Recognition of a Stenotrophomonas XVIPCD domain by a helical minibinder

The binder covers a patch of exposed strands and neighbouring loops on the X-Tfes XVIPCD domain-containing protein of Stenotrophomonas. This surface mixes nonpolar side chains with accessible backbone, an acidic loop and an arginine.

Target sequence: MQPTSPSQPQPAAERPETSIPSLSDASNSLHQQALAGVHALDASLGRASDESSQRMAASLTQLARTQGLDRIDHVVLGLPTGQSPRPENIFVVQGALDDPGHLRAHINIEAALQQPVAESLRQIHQLDRQLAASPQQAEPALEEIQRRQMV

Starting binder, 90 residues: NIMREIRKFIRESFKELRKLILELAKENSGLEEDIIFKILMRIFNQYHVEMVDEIEKMKLSRRDRRRALRLFKRYFKRKKKEVLEEIFGR

Backbone model:
């Protein structure tokens, strides 16, 4: 469970009275990394973190989990298109930004901001349950890592 | 052939990036050099992520994908260095 994550005490901010289901350890880790990445992006743009930042972080967590990322090392905006002076997409990246072998995924910024945090968390929870319900075999961690590396 | 089209795509996209980079350097010429450098490196990093994504979208064979990504990595490294030297004199 997320509260049993290693060594560092978790913040006591989450309360039992919330109806939102708990996330897996993997999804909680991605969520914290997404929050950190969005916060860093906000700071680089001179903006304060707000509800839009929370919606973005939850959407990026869902994106990363859906696309099979193990971690989010960077959150970066896409470049403006020819018709738009503002970026339309935002990326999550696992690995170095200048490594073409890094893993990445993107989502439209407007869509990510329109989805409420609670909806993103429900989708992540459902994905966590689906992955837990269909593990391939008992020795999955090592062989699964090897399969990912071989493809 | 596909590798010729990929080389053309990479060159044309970098040409547009170069215009943006030079404009940003000029627009921000009143800032400290370290700040300008950070702004430009952010844009180079965004370009790299997007170009890798665009190459992946081409759904190339494993061999052609590897060749395209290697080509892009070497081209981008060289061209980025050239543009930075043009702006900062190094």
């Amino acid at each position: 469970m997320q509260p049993t994550s290693p060594s560092q005490p978790q913040p006591a901010a989450e309360r039992p009275e919330t109806s939102i289901p708990s996330l897996s350890d993997a999804s909680n880790s991605l969520h914290q990394q997404a929050l950190a990445g969005v916060h860093a992006l906000d700071a680089s743009l001179g903006r304060a973190s707000d509800e839009s930042s929370q919606r973005m972080a939850a959407s990026l967590t869902q994106l990363a989990r859906t696309q099979g990322l193990d971690r989010i090392d960077h959150v970066v905006l896409g470049l403006p298109t020819g018709q738009s002076p503002r970026p339309e997409n935002i990326f999550v990246v696992q690995g170095a930004l200048d490594d073409p072998g890094h893993l990445r995924a993107h989502i439209n910024i407007e869509a990510a901001l329109q989805q409420p945090v609670a909806e993103s968390l429900r989708q992540i929870h459902q994905l966590d349950r689906q992955l837990a319900a269909s593990p391939q075999q008992a020795e999955p961690a090592l062989e699964e890592i090897q399969r990912r590396q071989m493809v | 052939n596909i590798m010729r089209e990929i080389r053309k795509f990479i060159r044309e996209s970098f040409k547009e990036l170069r215009k943006l980079i030079l404009e940003l350097a000029k627009e921000n010429s009143g800032l400290e050099e370290d700040i300008i450098f950070k702004i430009l490196m952010r844009i180079f990093n965004q370009y790299h992520v997007e170009m890798v994504d665009e190459i992946e979208k081409m759904k190339l064979s494993r061999r052609d994908r590897r060749r395209a990504l290697r080509l892009f990595k070497r081209y981008f490294k060289r061209k980025k260095k050239e543009v930075l030297e043009e702006i900062f004199g190094r």

The structures are predictions, and every binding outcome is computed from their interfaces rather than measured. Each candidate is compared with the parent, the best design so far. Substitutions are always in the binder, whose second helix makes most of the starting contacts.

1. D53→S is predicted to be deleterious. In the parent, this helix 2 aspartate lies against target F91 and forms a salt bridge with target R104. The candidate has no reliably placed complex, but serine is plausibly too small to cover F91 and has no charge to offer R104.

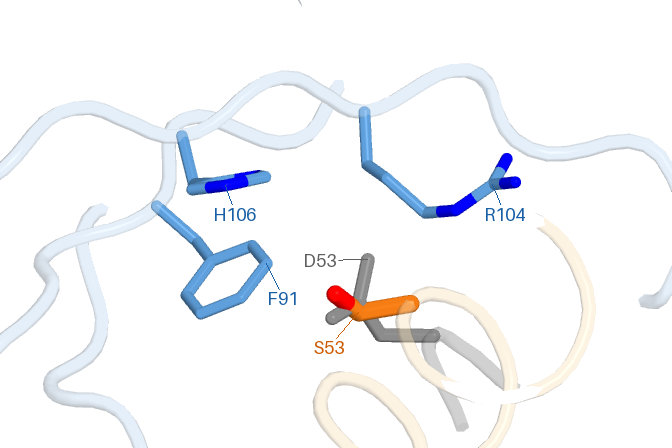
D53→S near target F91, R104 and H106, with the old side chain in gray, the new one in orange and target residues in blue. Throughout, dashed lines are the polar contacts of just the one model drawn; the text counts only contacts that most of the models share.

2. For N45→Q, the predicted effect is negative. The helix 2 asparagine rests on target L97. Glutamine carries the same amide one carbon farther out, which may spoil that fit, although the candidate's placement is too uncertain to tell.

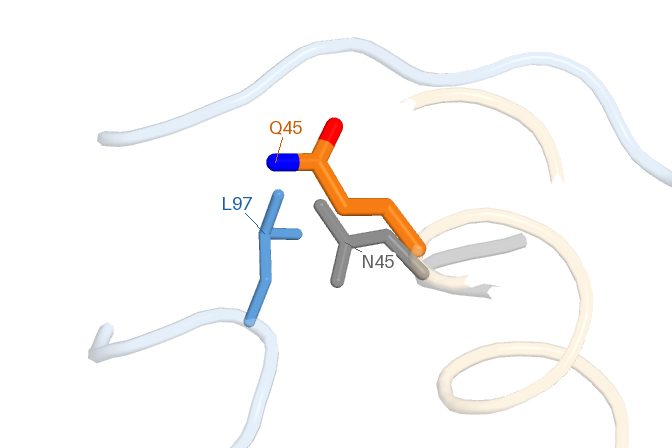
N45→Q beside target L97.

3. H48→F is predicted to be strongly beneficial. The helix 2 histidine hydrogen-bonds to the backbone of target L97 and touches D98 and P100. Phenylalanine gives up the bond and packs against all three residues, suggesting that this loop suits a broad nonpolar ring better than a polar one. Elsewhere, binder K73 gains a hydrogen bond to the target's D98 backbone, and binder R42 reaches target L45. Packing on target R104 shifts from binder V52 to D53. This candidate becomes the parent.

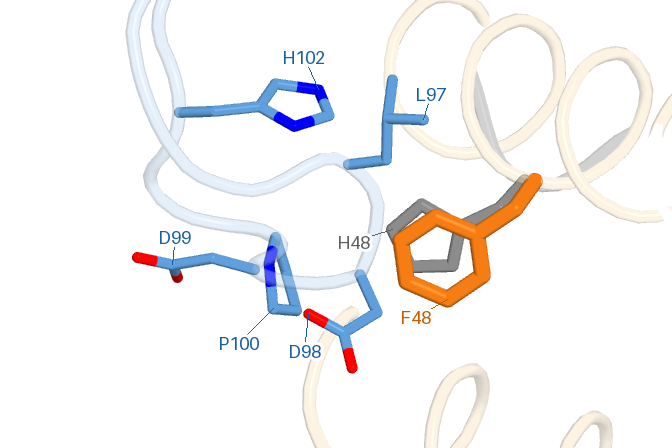
H48→F against the target loop from L97 to H102.

4. K77→E has a positive predicted effect. The lysine, in helix 3, makes no lasting target contact, while the glutamate sits near target D98, a pairing of like charges that would not itself explain a gain. However, binder K73 now forms a salt bridge with D98, so the benefit may be indirect, through the positioning of K73. Binder R42 loses its packing on target L45. E77 is carried forward.

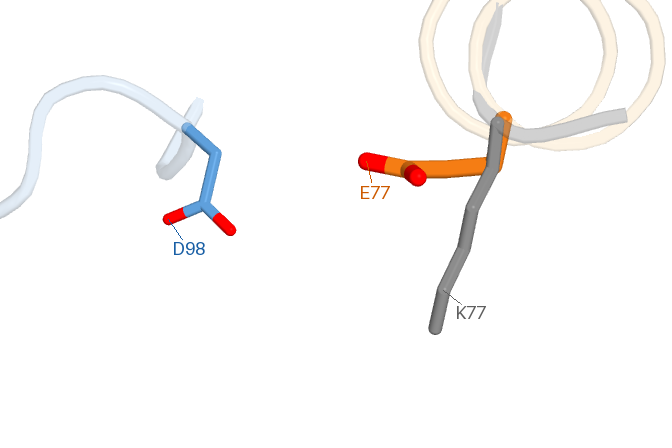
K77→E near target D98.

5. L20→Y is predicted to be neutral. From helix 1, leucine only grazes target L79. The longer tyrosine reaches target P80, and binder I43 settles against L79, but these peripheral contacts seem to add little. The parent keeps L20.

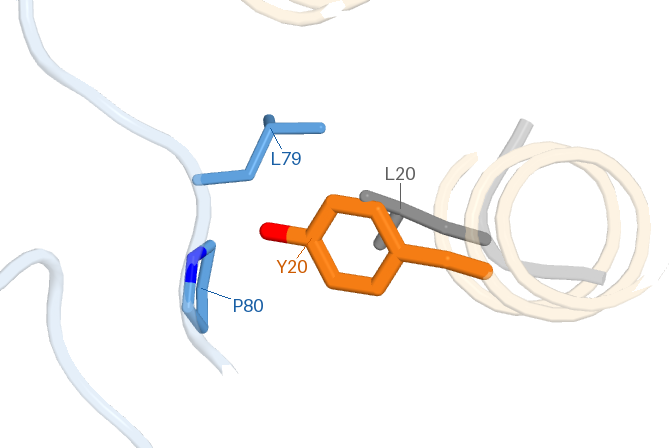
L20→Y beside target L79 and P80.

6. Together, Q46→D, D53→S, E56→R and K57→Q have a strongly negative predicted effect. All lie in helix 2. In the parent, Q46 contacts target L77 and L79, D53 and E56 flank target R104, and K57 brushes target H106. No dependable binding arrangement emerges for the candidate. It may suffer from placing a charge beside leucines and an arginine opposite R104, but only D53→S is known to be unfavorable alone.

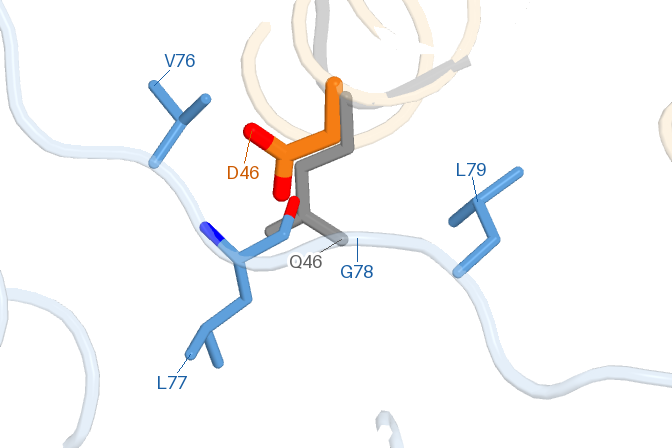
Q46→D, laid onto the parent's pose, beside target V76, L77, G78 and L79.

7. The combination of L20→Y, Y47→F, E50→V and E56→N is predicted to be beneficial. In helix 2, V50 trades the glutamate's hydrogen bond to the target's L79 backbone for packing on G78 and F91. Glycine leaves room for a close approach, which a compact nonpolar side chain may exploit. F47 keeps the tyrosine's contact with target L79, N56 stays against target R104, and Y20 only skims target P80. Binder V52 also returns to R104. No single substitution can be credited, and all four pass into the new parent.

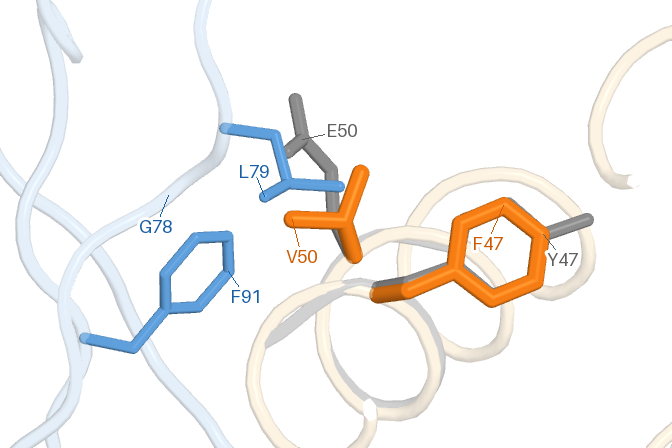
E50→V and Y47→F over target G78, L79 and F91.

8. Q46→L, F47→W, F48→L and V50→I are jointly predicted to be highly deleterious. The parent's F48 spans target L97, D98, D99, P100 and H102, whereas leucine retains only D98. L46 contacts target V76 and L79 but cannot make the glutamine's hydrogen bond to the G78 backbone. W47 hardly meets target L79, though I50 extends to it. Binder V49 also leaves target V76 and V93, and binder L69 leaves P100. Nonpolar character evidently needs a matching shape, but the blame cannot be divided among the substitutions.

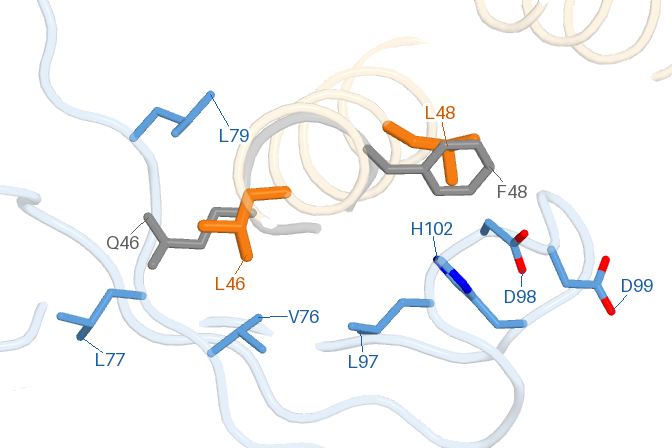
F48→L and Q46→L, with target V76, L77, L79 and the L97 to H102 loop.

9. With R42→E, F48→Y, K73→T and E77→I, the predicted effect is strongly negative. In the parent, R42 lightly touches target S44 and L45, while F48 and K73 hold the target's D98 loop, with E77 nearby. The candidate cannot be positioned with confidence. Threonine cannot reproduce the lysine's salt bridge, and the tyrosine hydroxyl may crowd the loop, but neither explanation is tested separately.

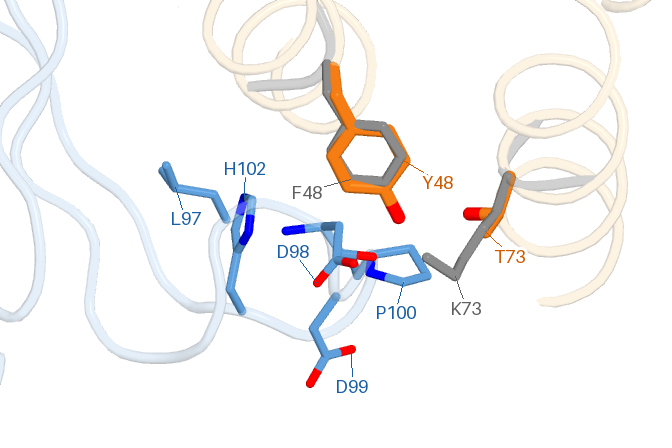
F48→Y and K73→T, laid onto the parent's pose, at the target loop from L97 to H102.

10. L69→I is predicted to be severely deleterious. Both isomers pack on target P100 from helix 3, so the direct contact does not explain the result. Around it, binder F48 loses target D99, V52 loses target R104, and K73 loses its salt bridge to target D98. Branching nearer the backbone may disturb how the two helices meet the loop.

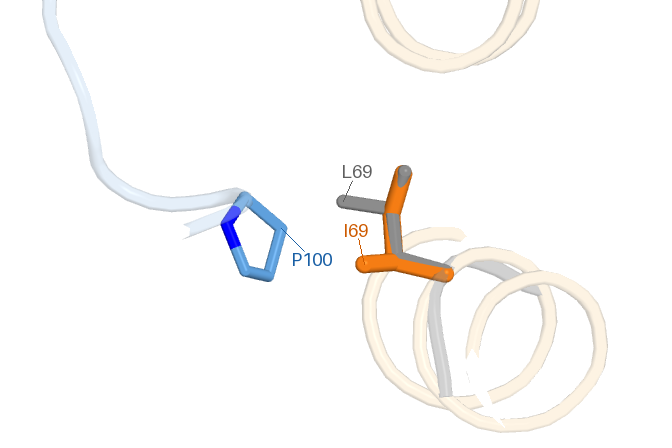
L69→I at target P100, with the parent laid onto the candidate's pose.

11. The predicted effect of Y20→L, I43→A, V50→E and N56→E is negative. E50 again hydrogen-bonds to the target's L79 backbone while still touching G78 and F91, and E56 adds a salt bridge to target R104. L20 packs on L79, which position 43 only brushes with either side chain. Binder Q46, however, loses its bond to the G78 backbone. The new polar contacts may not repay the cost of taking charges out of water, although I43→A could also contribute.

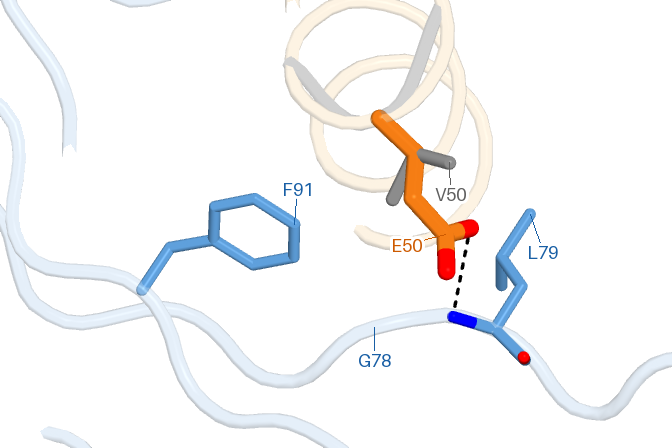
V50→E near target G78, L79 and F91, with the parent laid onto the candidate's pose.

12. E77→D is predicted to be neutral. The shorter acid withdraws from target D98 and makes no persistent contact. Easing that like-charge approach brings no clear gain, consistent with an indirect role for this position. E77 stays.

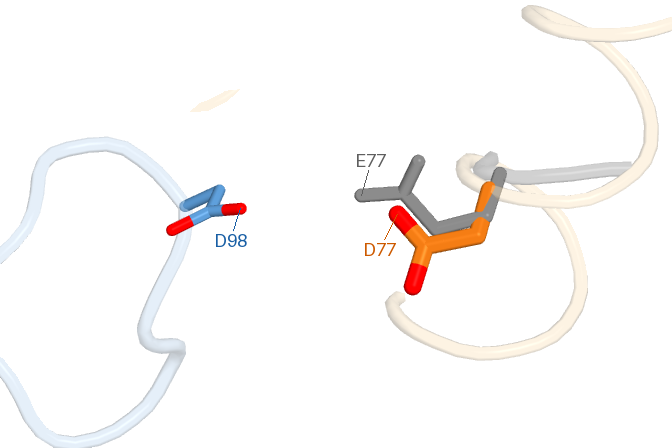
E77→D near target D98.

13. V52→N carries a negative predicted effect. The helix 2 valine packs on target P100 and R104. Asparagine keeps P100 and hydrogen-bonds to its backbone and to target H102, but gives up R104, while binder L69 loses P100. Nonpolar packing around the proline appears to be worth more than the added bonds.

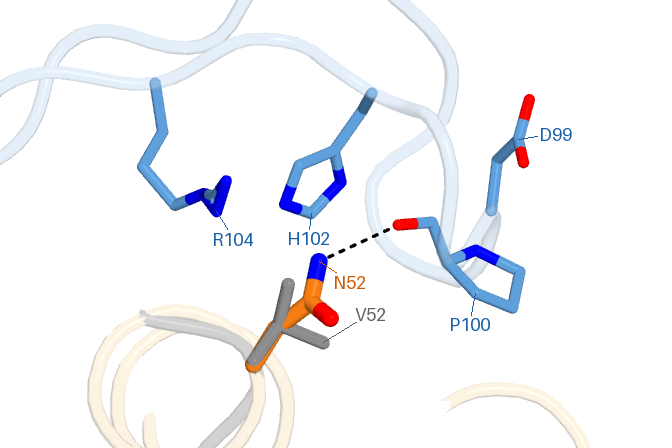
V52→N among target D99, P100, H102 and R104.

14. As a set, R42→Q, N45→L, V50→I and D53→W are predicted to be neutral. Tryptophan gives up the aspartate's salt bridge to target R104 and hydrogen bond to H106, and instead lies on F91 and H106. L45, similar in length to asparagine, touches target L97 and D98, I50 adds target L79, and Q42 grazes target V76. Meanwhile, binder F47 loses L79 and F48 loses L97. Gains and losses may cancel, and the salt bridge at position 53 seems dispensable in this setting. The parent is retained.

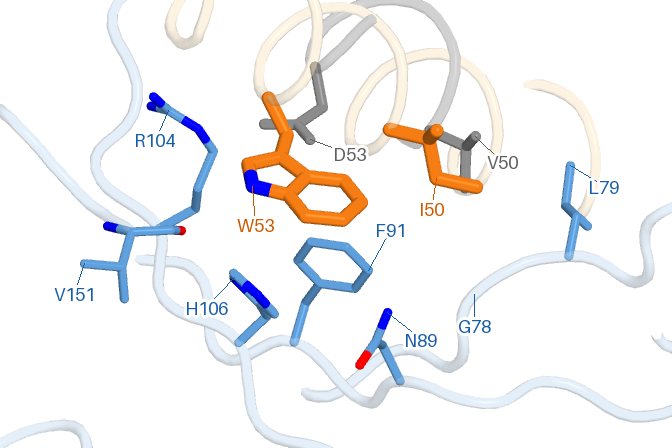
D53→W and V50→I over target G78, L79, F91, R104 and H106.

15. F48→V is predicted to be deleterious. Of the loop residues covered by the ring, valine reaches only target D98. New hydrogen bonds from binder R42 and Q46 to the backbones of target S44 and L77 do not compensate. As with leucine, a smaller side chain appears to leave the loop uncovered.

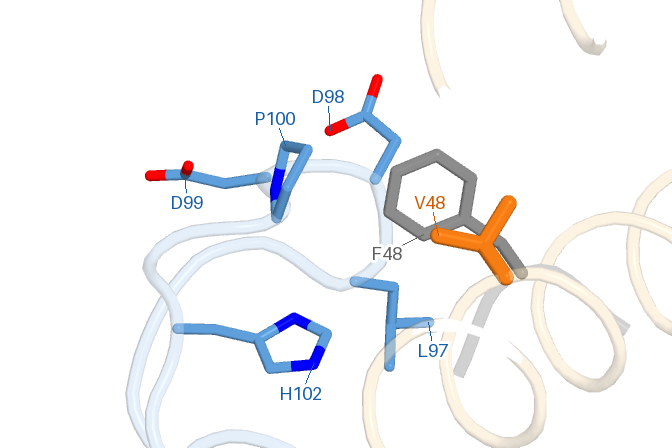
F48→V against the target loop from L97 to H102.

The best design overall is candidate 7, carrying L20→Y, Y47→F, H48→F, E50→V, E56→N and K77→E. Its interface is modelled with confidence, and its predicted binding is far better than that of the starting binder.

Final sequence: NIMREIRKFIRESFKELRKYILELAKENSGLEEDIIFKILMRIFNQFFVVMVDEINKMKLSRRDRRRALRLFKRYFERKKKEVLEEIFGR

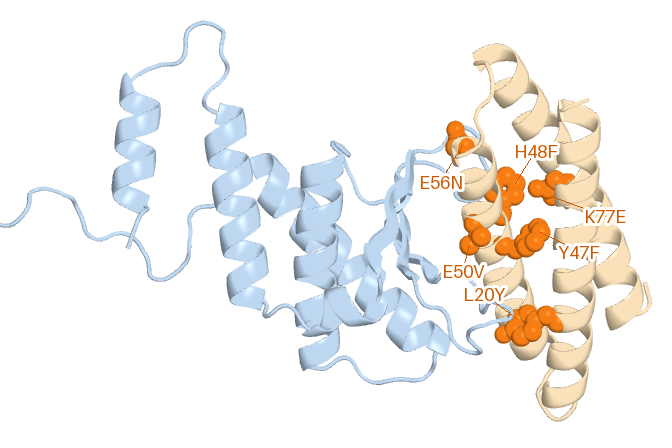
The final complex, with the target in pale blue, the binder in pale orange and side chains that differ from the start as orange spheres.

At the target's L97 to H102 loop, the predictions favor phenylalanine at binder position 48, valine at 52 and leucine at 69 around P100, and K73 paired with D98, with an acid at 77. Over the strands, the favored design places nonpolar F47, V49 and V50 across target V76, G78, L79, F91 and V93, while Q46 bonds to the backbone. Position 53 appears to need either an acid for target R104 or, possibly, a large ring for F91 and H106. The predictions argue against small side chains at 48 and 53, glutamine at 45, asparagine at 52 and isoleucine at 69, and against trading close packing for extra polar contacts.